The starting design was a 69-residue helical minibinder that lay against its target, a DUF5675 domain-containing protein from Desulfobacula sp., using its third helix, its fourth helix and the loop between them. Every structure and outcome here reflects how a prediction model saw the interface, and none was measured in a lab.

Target sequence: MIIELRRLEKTDKCIIGSLQIDDLEAYSTLENPDLENQRFISCIPPATYLCRRTTSPKFGETFEISVPDRDHILFHAGNTAKDTSGCILIGDHTGWLNGDRAVLSSRKAVKRFMAALADVDHFTIKITEDFGDDHS

Starting binder: QFEDTLDRTLRILRSASPEERDRFLDRLRTEPGEDVLAAFMNKHGLPSLIDFSEEEVRRMIREIIERMQ

Predicted starting complex, target first:
């Protein structure tokens, strides 16, 4: 099973991407901006990570991403960067909420994501960047 | 937290113009009404919908529509 997050757009407030499970399922994503992997405010570095099924008191059943020097990096519902402190938000599509870049229909999208992985206890995610401009 | 958020939402809607209120209620009835409500919560500094269960969010939408017509 191949699961890839491709980061496609960045602003000073967030990163928008596409999460794909094999060639079958795709989702929009939103993360915090890249702030050097700082706890609570940054997205995680682009790399390959192990994800394991877990139950969050706040978000219920999901997967946790095993990231060096970070804790509680989950996939969960939410719309804008204000809803996350380093986690990956999942939506059906992208848009705006009152001028804030967002992912939309997030709870429905998380349900579809978890249903696609219903028989999966763990997986590997590959996080890559393709912003269309390369300044470093 | 549910009841406080609902009461604050109703108070804001009651003080809005009739046109703004009616437009919001029309949009809230359609899918995806959760996105309409999320935008409202964001605009007014109310708790994010991730703080509520799915059932609570559905109930909140239903209660707003019923009480505001």
């Amino acid at each position: 099973m191949i699961i890839e997050l491709r980061r496609l757009e960045k602003t000073d407030k967030c990163i928008i991407g596409s999460l794909q499970i094999d060639d079958l399922e795709a989702y929009s994503t939103l993360e915090n901006p890249d702030l050097e992997n700082q706890r609570f405010i940054s997205c995680i570095p682009p790399a390959t990570y192990l994800c394991r099924r877990t139950t969050s008191p706040k978000f219920g059943e999901t997967f946790e991403i095993s990231v060096p020097d970070r804790d509680h990096i989950l996939f969960h519902a939410g719309n804008t960067a204000k809803d996350t402190s380093g986690c990956i938000l999942i939506g059906d599509h992208t848009g705006w909420l009152n001028g804030d870049r967002a992912v939309l229909s997030s709870r429905k999208a998380v349900k579809r994501f978890m249903a696609a992985l219903a028989d999966v206890d763990h997986f590997t995610i590959k996080i890559t960047e393709d912003f269309g401009d390369d300044h470093s | 937290q549910f009841e406080d958020t609902l009461d604050r939402t109703l108070r804001i809607l009651r003080s809005a113009s009739p046109e703004e209120r009616d437009r919001f209620l029309d949009r809230l009835r359609t899918e995806p009404g959760e996105d309409v409500l999320a935008a409202f919560m964001n605009k007014h500094g109310l708790p994010s919908l991730i703080d509520f269960s799915e059932e609570e969010v559905r109930r909140m939408i239903r209660e707003i529509i019923e009480r505001m017509q």

On the binder's third helix, Glu34 formed a salt bridge with the target's Arg107, Asp35 lay against Leu104 and hydrogen-bonded to Ser105, and the backbone of Ala39 bonded to Asn98. In the binder's loop, Ser48 bonded to the target's Asp83, Ile50 packed on Phe59 and Asp83, Asp51 paired with Lys58, and the backbones of Leu49 and Phe52 held Arg107. On the fourth helix, Glu54 and Arg58 faced the target's Lys111.

Mutations always refer to the binder. Each mutant was made from and compared with the template, meaning the best design up to that point.

The first mutant combined P32I and I50L, both in loops. Pro32 had only grazed the target's Ser105, while Ile50 rested on Phe59 and Asp83. Computed binding fell sharply, and the model could not place the binder with confidence. Leucine branches differently from isoleucine and may have fitted poorly, but replacing the proline could also have mattered.

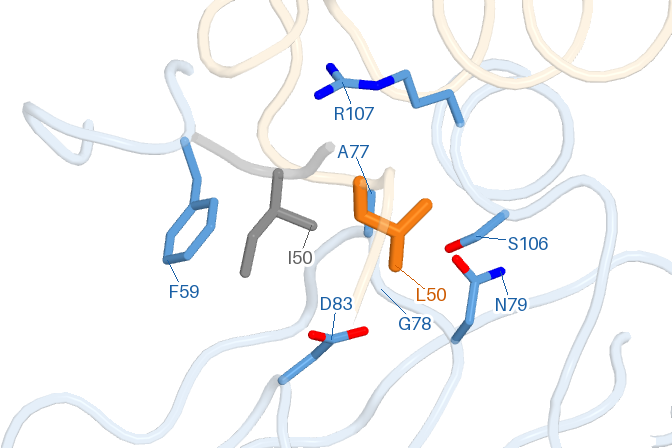
I50L laid onto the earlier design's pose near the target's Phe59 and Asp83, with the old side chain gray, the new one orange and target residues blue. In every panel, a dashed line is a polar contact in that particular model; some don't hold up in repeat predictions, and the text doesn't count them.

A38G and V57A shortened two helical residues, Ala38 at the fringe of the target's Asn79 and Leu97, and Val57 just within reach of Arg107. The pair was predicted to impair binding, and no reliable pose emerged. Such light contacts explain little, so the smaller residues may instead have weakened the binder's own packing.

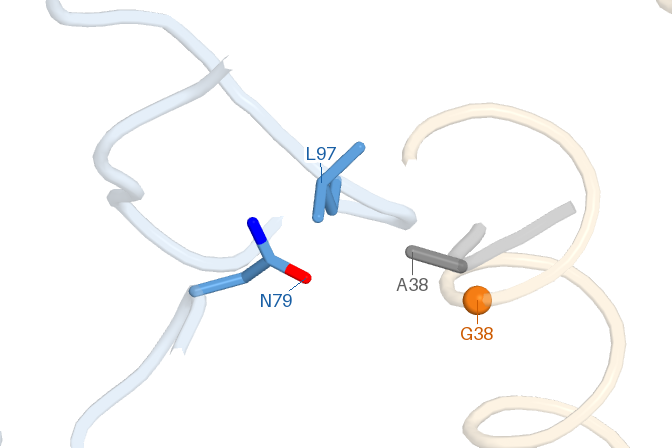
A38G beside the target's Asn79 and Leu97.

Next came I50Q with E54N, altering the loop residue on the target's Phe59 and the salt-bridge partner of Lys111. Computed binding went down, and the binder's placement became uncertain. Losing either the hydrophobic contact or the negative charge could account for that.

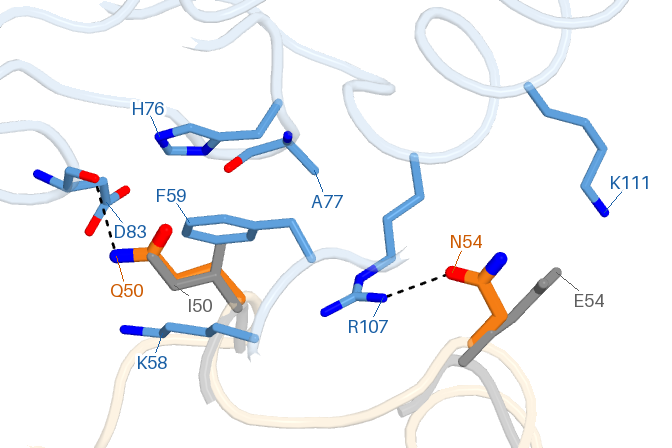
I50Q and E54N with the target's Phe59, Asp83, Arg107 and Lys111.

P32E and E54D put an acid in place of the proline near the target's Ser105 and shortened the acid paired with Lys111. This mutant was predicted to improve binding and became the template. Asp54 now formed salt bridges with both Arg107 and Lys111. Glu32 had no consistent partner, although the backbone of neighboring Glu31 bonded to the target's Lys108, and Glu34 let go of Arg107. The shorter acid plausibly sat better between the basic residues, but neither mutation was tested alone.

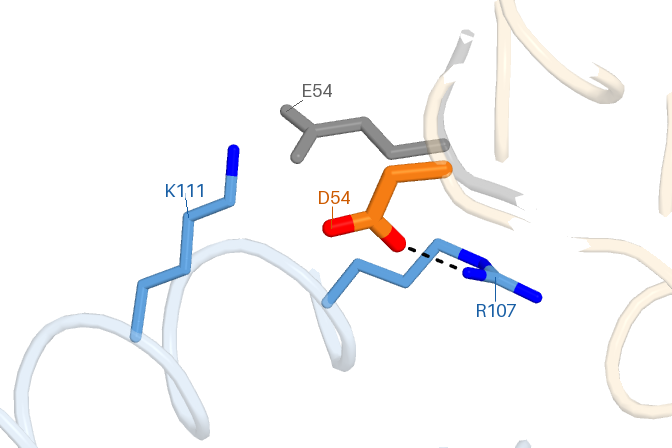
E54D with the target's Arg107 and Lys111.

A39G and R58E followed. Ala39 had bonded to the target's Asn98 through its backbone, and the binder's Arg58 had sat close to the like charge of Lys111. Computed binding rose, so both mutations were carried forward. Gly39 kept the backbone bond, and Glu58 only brushed Lys111. Relief of charge repulsion is a reasonable explanation, though glycine may also have allowed a closer approach to Asn98.

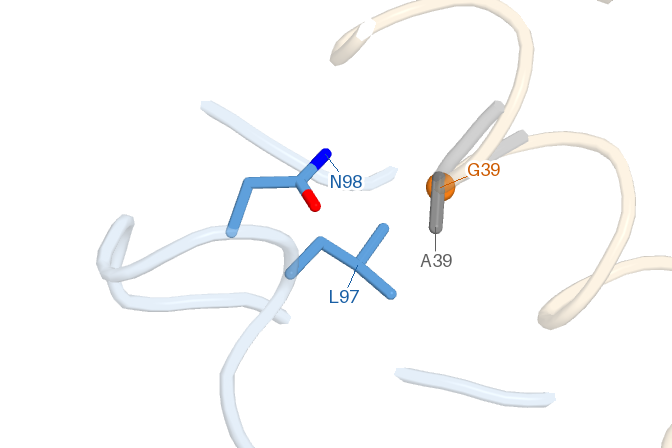
A39G beside the target's Leu97 and Asn98.

E34D shortened a third-helix glutamate that, in this template, again lay against the target's Arg107. It was predicted to impair binding. Asp34 did form a salt bridge with that arginine, and Asp54 packed against it too, so the contacts do not readily explain the loss. Glutamate's longer chain, or its greater preference for helices, may have been worth more than the ion pair.

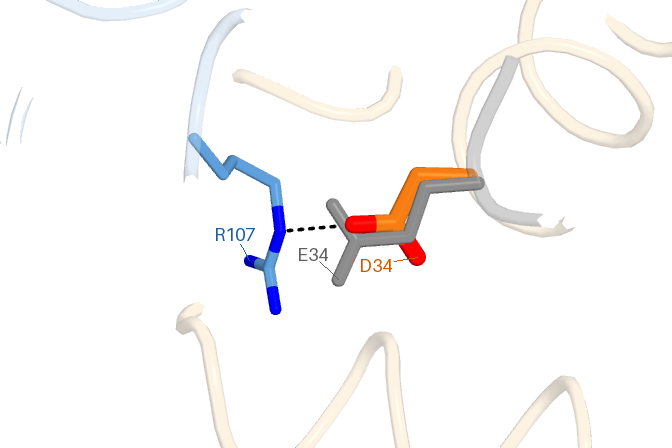
E34D next to the target's Arg107.

The same E34D was then paired with S48K, which replaced the loop serine bonded to the target's Asp83. Computed binding dropped. Asp34 scarcely reached Arg107, Lys48 bonded to the backbone of Lys82 instead of to Asp83, and Asp35 gained a bond to Asn79. Since E34D had been unfavorable alone, the lysine's share was unclear.

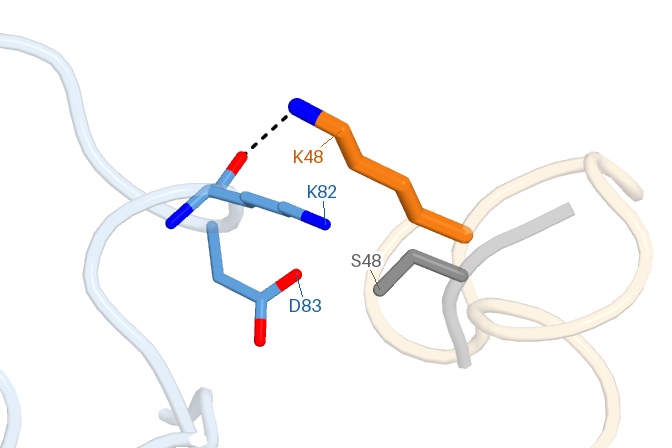
S48K with the target's Lys82 and Asp83.

N42H and K43Y introduced rings on the third helix, where Asn42 had hydrogen-bonded to the target's Asn98 and Lys43 had lightly touched it. The prediction was for strongly impaired binding. Yet His42 packed on Leu97 and Asn98 and bonded to Asp100, while Tyr43 also packed on Asn98. Bulky rings may have crowded this edge of the site, and the added contact evidently did not mean a better fit.

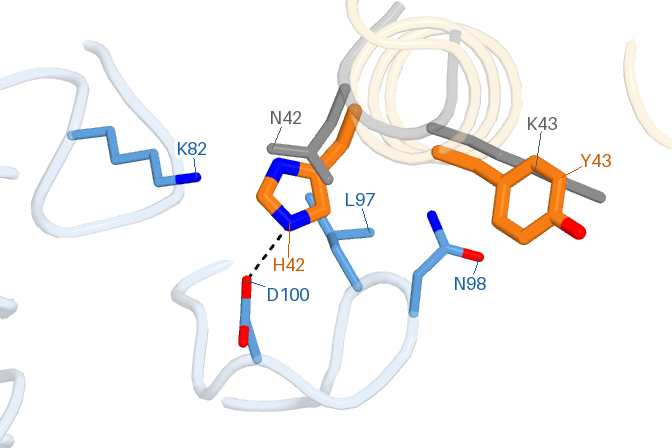
N42H and K43Y near the target's Leu97, Asn98 and Asp100.

K43R exchanged the lysine skimming the target's Asn98 for another long, basic residue. Computed binding was essentially unchanged, and the template stayed. Arg43 gained a hydrogen bond to Asn98, but a bond at an exposed edge competes with water and probably added little.

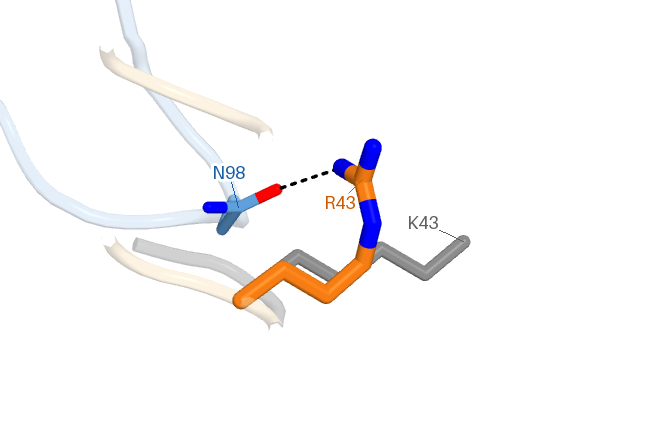
K43R beside the target's Asn98.

I50V and D54M trimmed the isoleucine, which now packed on the target's Lys58 and Asp83, and replaced the aspartate bridging Arg107 and Lys111. Computed binding went down steeply. Val50 kept only Asp83, and Met54 lay against Lys111 with no charge to offer. New links from Glu34 to Arg107 and from Asn42 to Asp100 apparently could not make up for the lost packing and ion pairs.

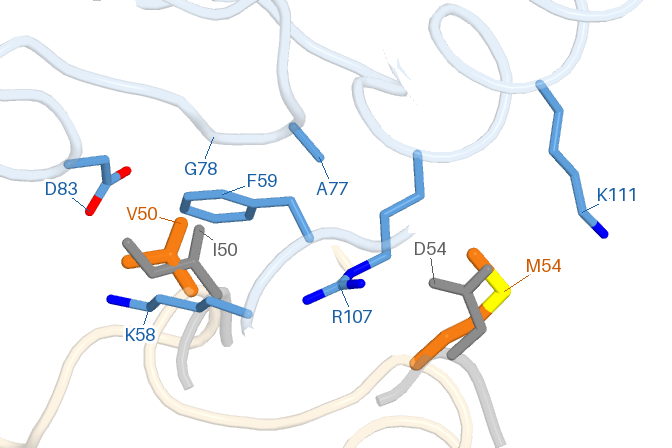
I50V and D54M with the target's Lys58, Asp83, Arg107 and Lys111.

In the loop, I50T and F52L changed that same isoleucine and the phenylalanine whose backbone bonded to the target's Arg107. Together they were predicted to impair binding. Thr50 retained Asp83 but lost Lys58, and Leu52 preserved the backbone bond. Asp54 packed on Arg107 but gave up its bridge to Lys111, while Asn42 bonded to Asp100. Smaller loop residues may have seated this whole stretch less well.

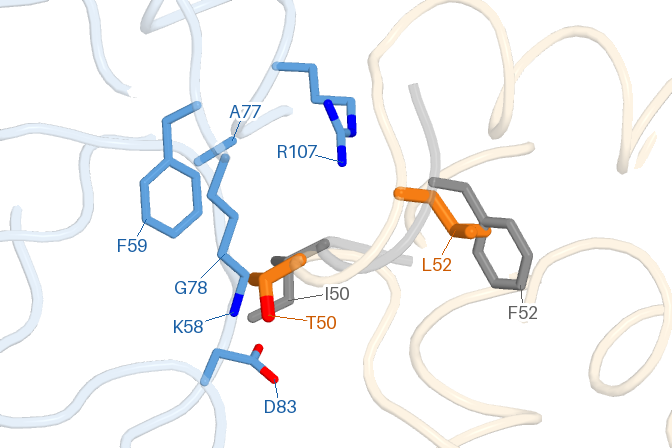
I50T and F52L near the target's Lys58, Asp83 and Arg107.

K43R returned alongside V57A, at positions that only skirted the target's Asn98 and Arg107, respectively. Computed binding declined. Arg43 again bonded to Asn98, and Ala57 remained in faint contact with Arg107. Because K43R alone had been neutral, V57A was the likely cause, perhaps because valine helped support the fourth helix.

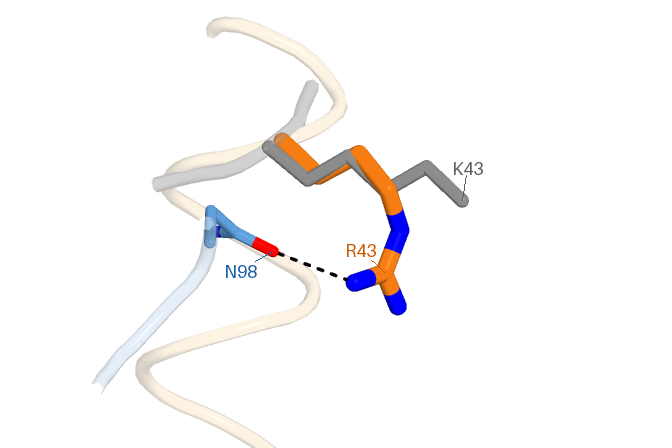
K43R and the target's Asn98.

L49G removed the side chain of a loop residue whose backbone bonded to the target's Arg107, while D54E lengthened the acid between Arg107 and Lys111. This mutant was predicted to impair binding severely. Gly49 kept the backbone bond, but Glu54 paired only with Lys111. A floppier loop and the missing bridge to Arg107 could both have contributed.

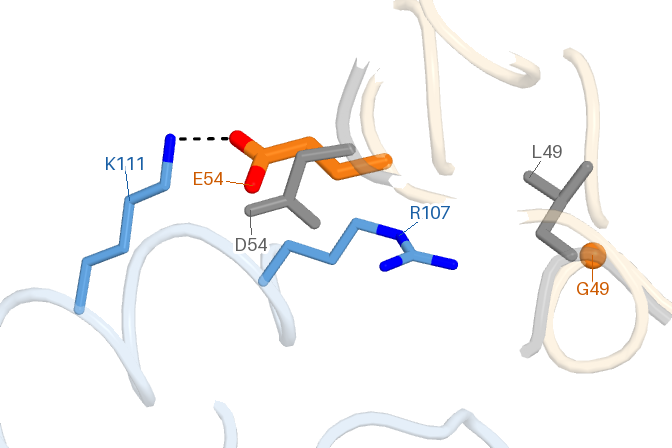
L49G and D54E with the target's Arg107 and Lys111.

D35E and S48L came next. Asp35 had packed on the target's Leu104 and bonded to the backbone of Ser105, and Ser48 had bonded to Asp83. Computed binding plunged, leaving no dependable pose. Glutamate may have been too long for the backbone bond, and a leucine side chain cannot hydrogen-bond to Asp83.

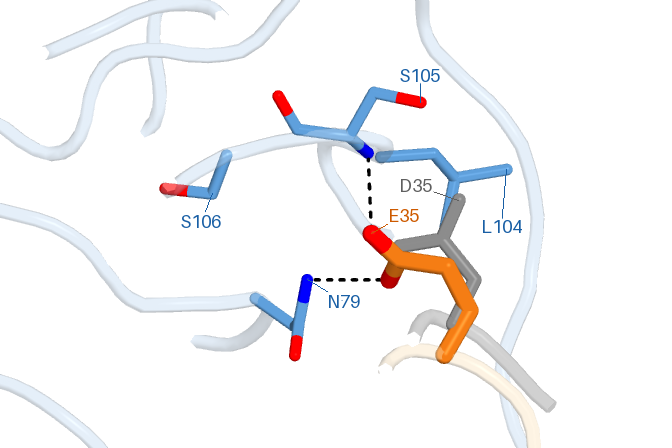
D35E near the target's Asn79, Leu104 and Ser105.

I50E was combined with F52L, changing the loop residues that met the target's Lys58 and Asp83 and, through the backbone, Arg107. A large fall in computed binding followed, and the model settled on no convincing arrangement. The fall exceeded that with I50T and the same F52L, which implicates glutamate, probably through repulsion from Asp83.

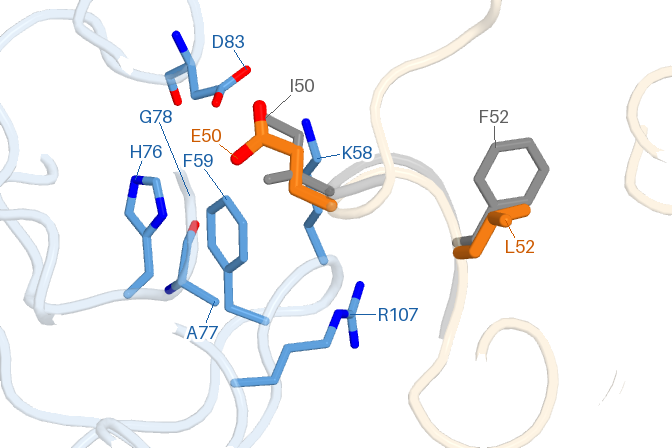
I50E and F52L near the target's Lys58, Phe59, Asp83 and Arg107.

K43E reversed a charge at the edge of the target's Asn98, and D51L replaced the loop aspartate paired with Lys58. The combination was predicted to impair binding greatly. Glu43 packed on Asn98 and Asn42 bonded to Asp100, but Leu51 hardly touched Lys58. The lost salt bridge is the obvious suspect, though the charge reversal cannot be excluded.

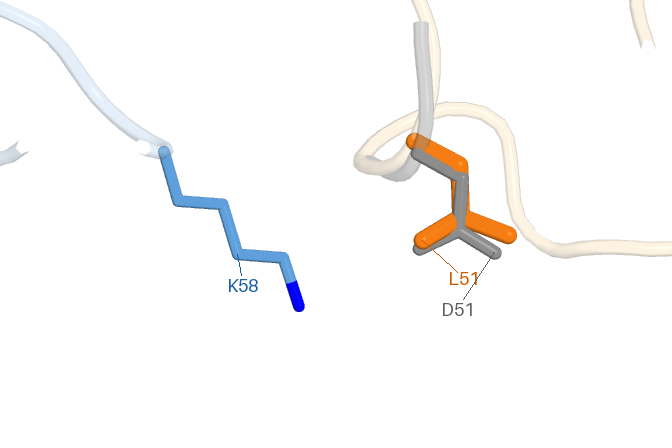
D51L beside the target's Lys58.

G39A and D54E restored two starting residues, at the backbone contact with the target's Asn98 and the bridge across Arg107 and Lys111. Computed binding went far down. Ala39 kept its backbone bond, while Glu54 again reached only Lys111 and Glu34 took up a salt bridge with Arg107. This fitted a preference for aspartate at position 54, although the returning methyl group at 39 may have cost something too.

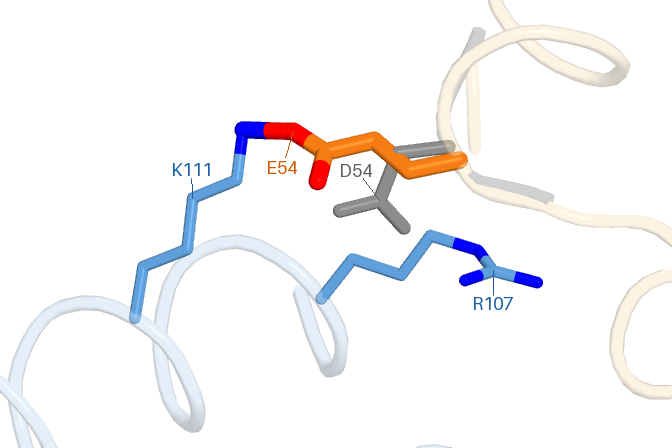
D54E with the target's Arg107 and Lys111.

D35L substituted a similarly sized nonpolar residue for the aspartate that lay on the target's Leu104 and bonded to Ser105. It was predicted to impair binding heavily, and the pose became unreliable. Leucine might seem a natural neighbor for Leu104, but it cannot accept a hydrogen bond with its side chain. With the D35E mutant, this suggested that the spot called for a short polar group.

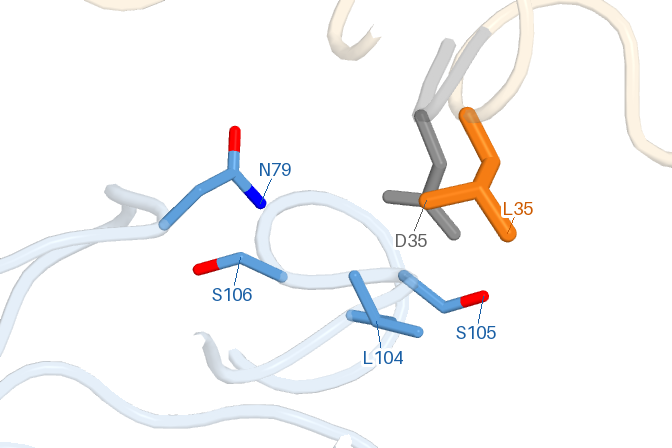
D35L near the target's Asn79, Leu104 and Ser105.

N42Q added a methylene to the third-helix amide that bonded to the target's Asn98. Computed binding went up, and this mutant became the template. Gln42 bonded to Thr80 instead, and Asp35 gained a bond to Asn79. The longer, flexible amide probably reached a better partner without the bulk of histidine's ring.

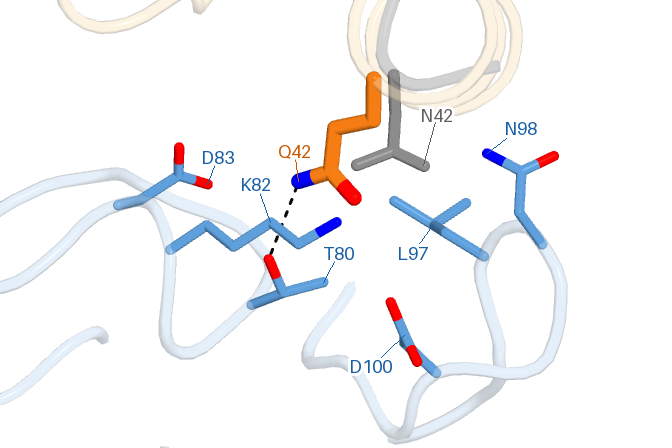
N42Q among the target's Thr80, Leu97 and Asn98.

That mutant was the best overall, carrying P32E, A39G, N42Q, E54D and R58E. Its interface was modelled with confidence, and its predicted binding was far better than that of the starting design.

Final binder: QFEDTLDRTLRILRSASPEERDRFLDRLRTEEGEDVLAGFMQKHGLPSLIDFSDEEVERMIREIIERMQ

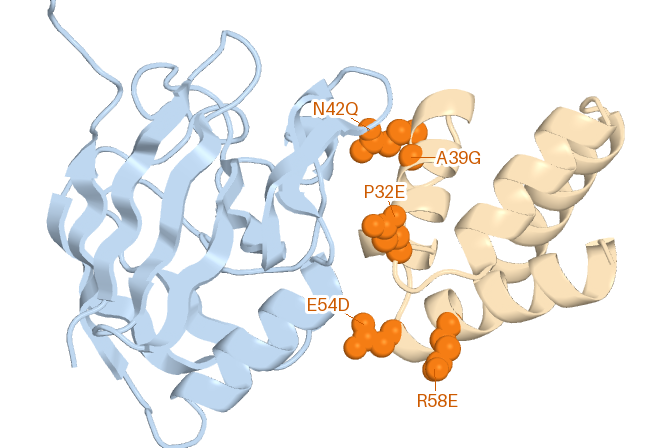
The whole final complex, with the target pale blue, the binder pale orange and the side chains that differ from the start as orange spheres.

For this target, the predictions favor acids facing its basic residues: Asp54 between Arg107 and Lys111, Asp51 at Lys58, and glutamate rather than aspartate at binder position 34, alongside Arg107. They also favor a loop that offers the backbones of Leu49 and Phe52 to Arg107, Ser48 to Asp83, and hydrophobic Ile50 to Lys58, Phe59 and Asp83. On the third helix, they favor the short, polar Asp35 at the target's Asn79 and Ser105, and the flexible amide of Gln42 at Thr80. Gly39 and Glu58 were favored as a pair, and position 43 accepted lysine or arginine.

The predictions argue against leucine at binder position 35 and against shrinking Val57. With less certainty, since these mutations came in pairs, they also discourage replacing Ile50, especially with an acid, removing the charge at 51 or 54, placing rings at 42 and 43, and putting a positive charge next to the target's Lys111.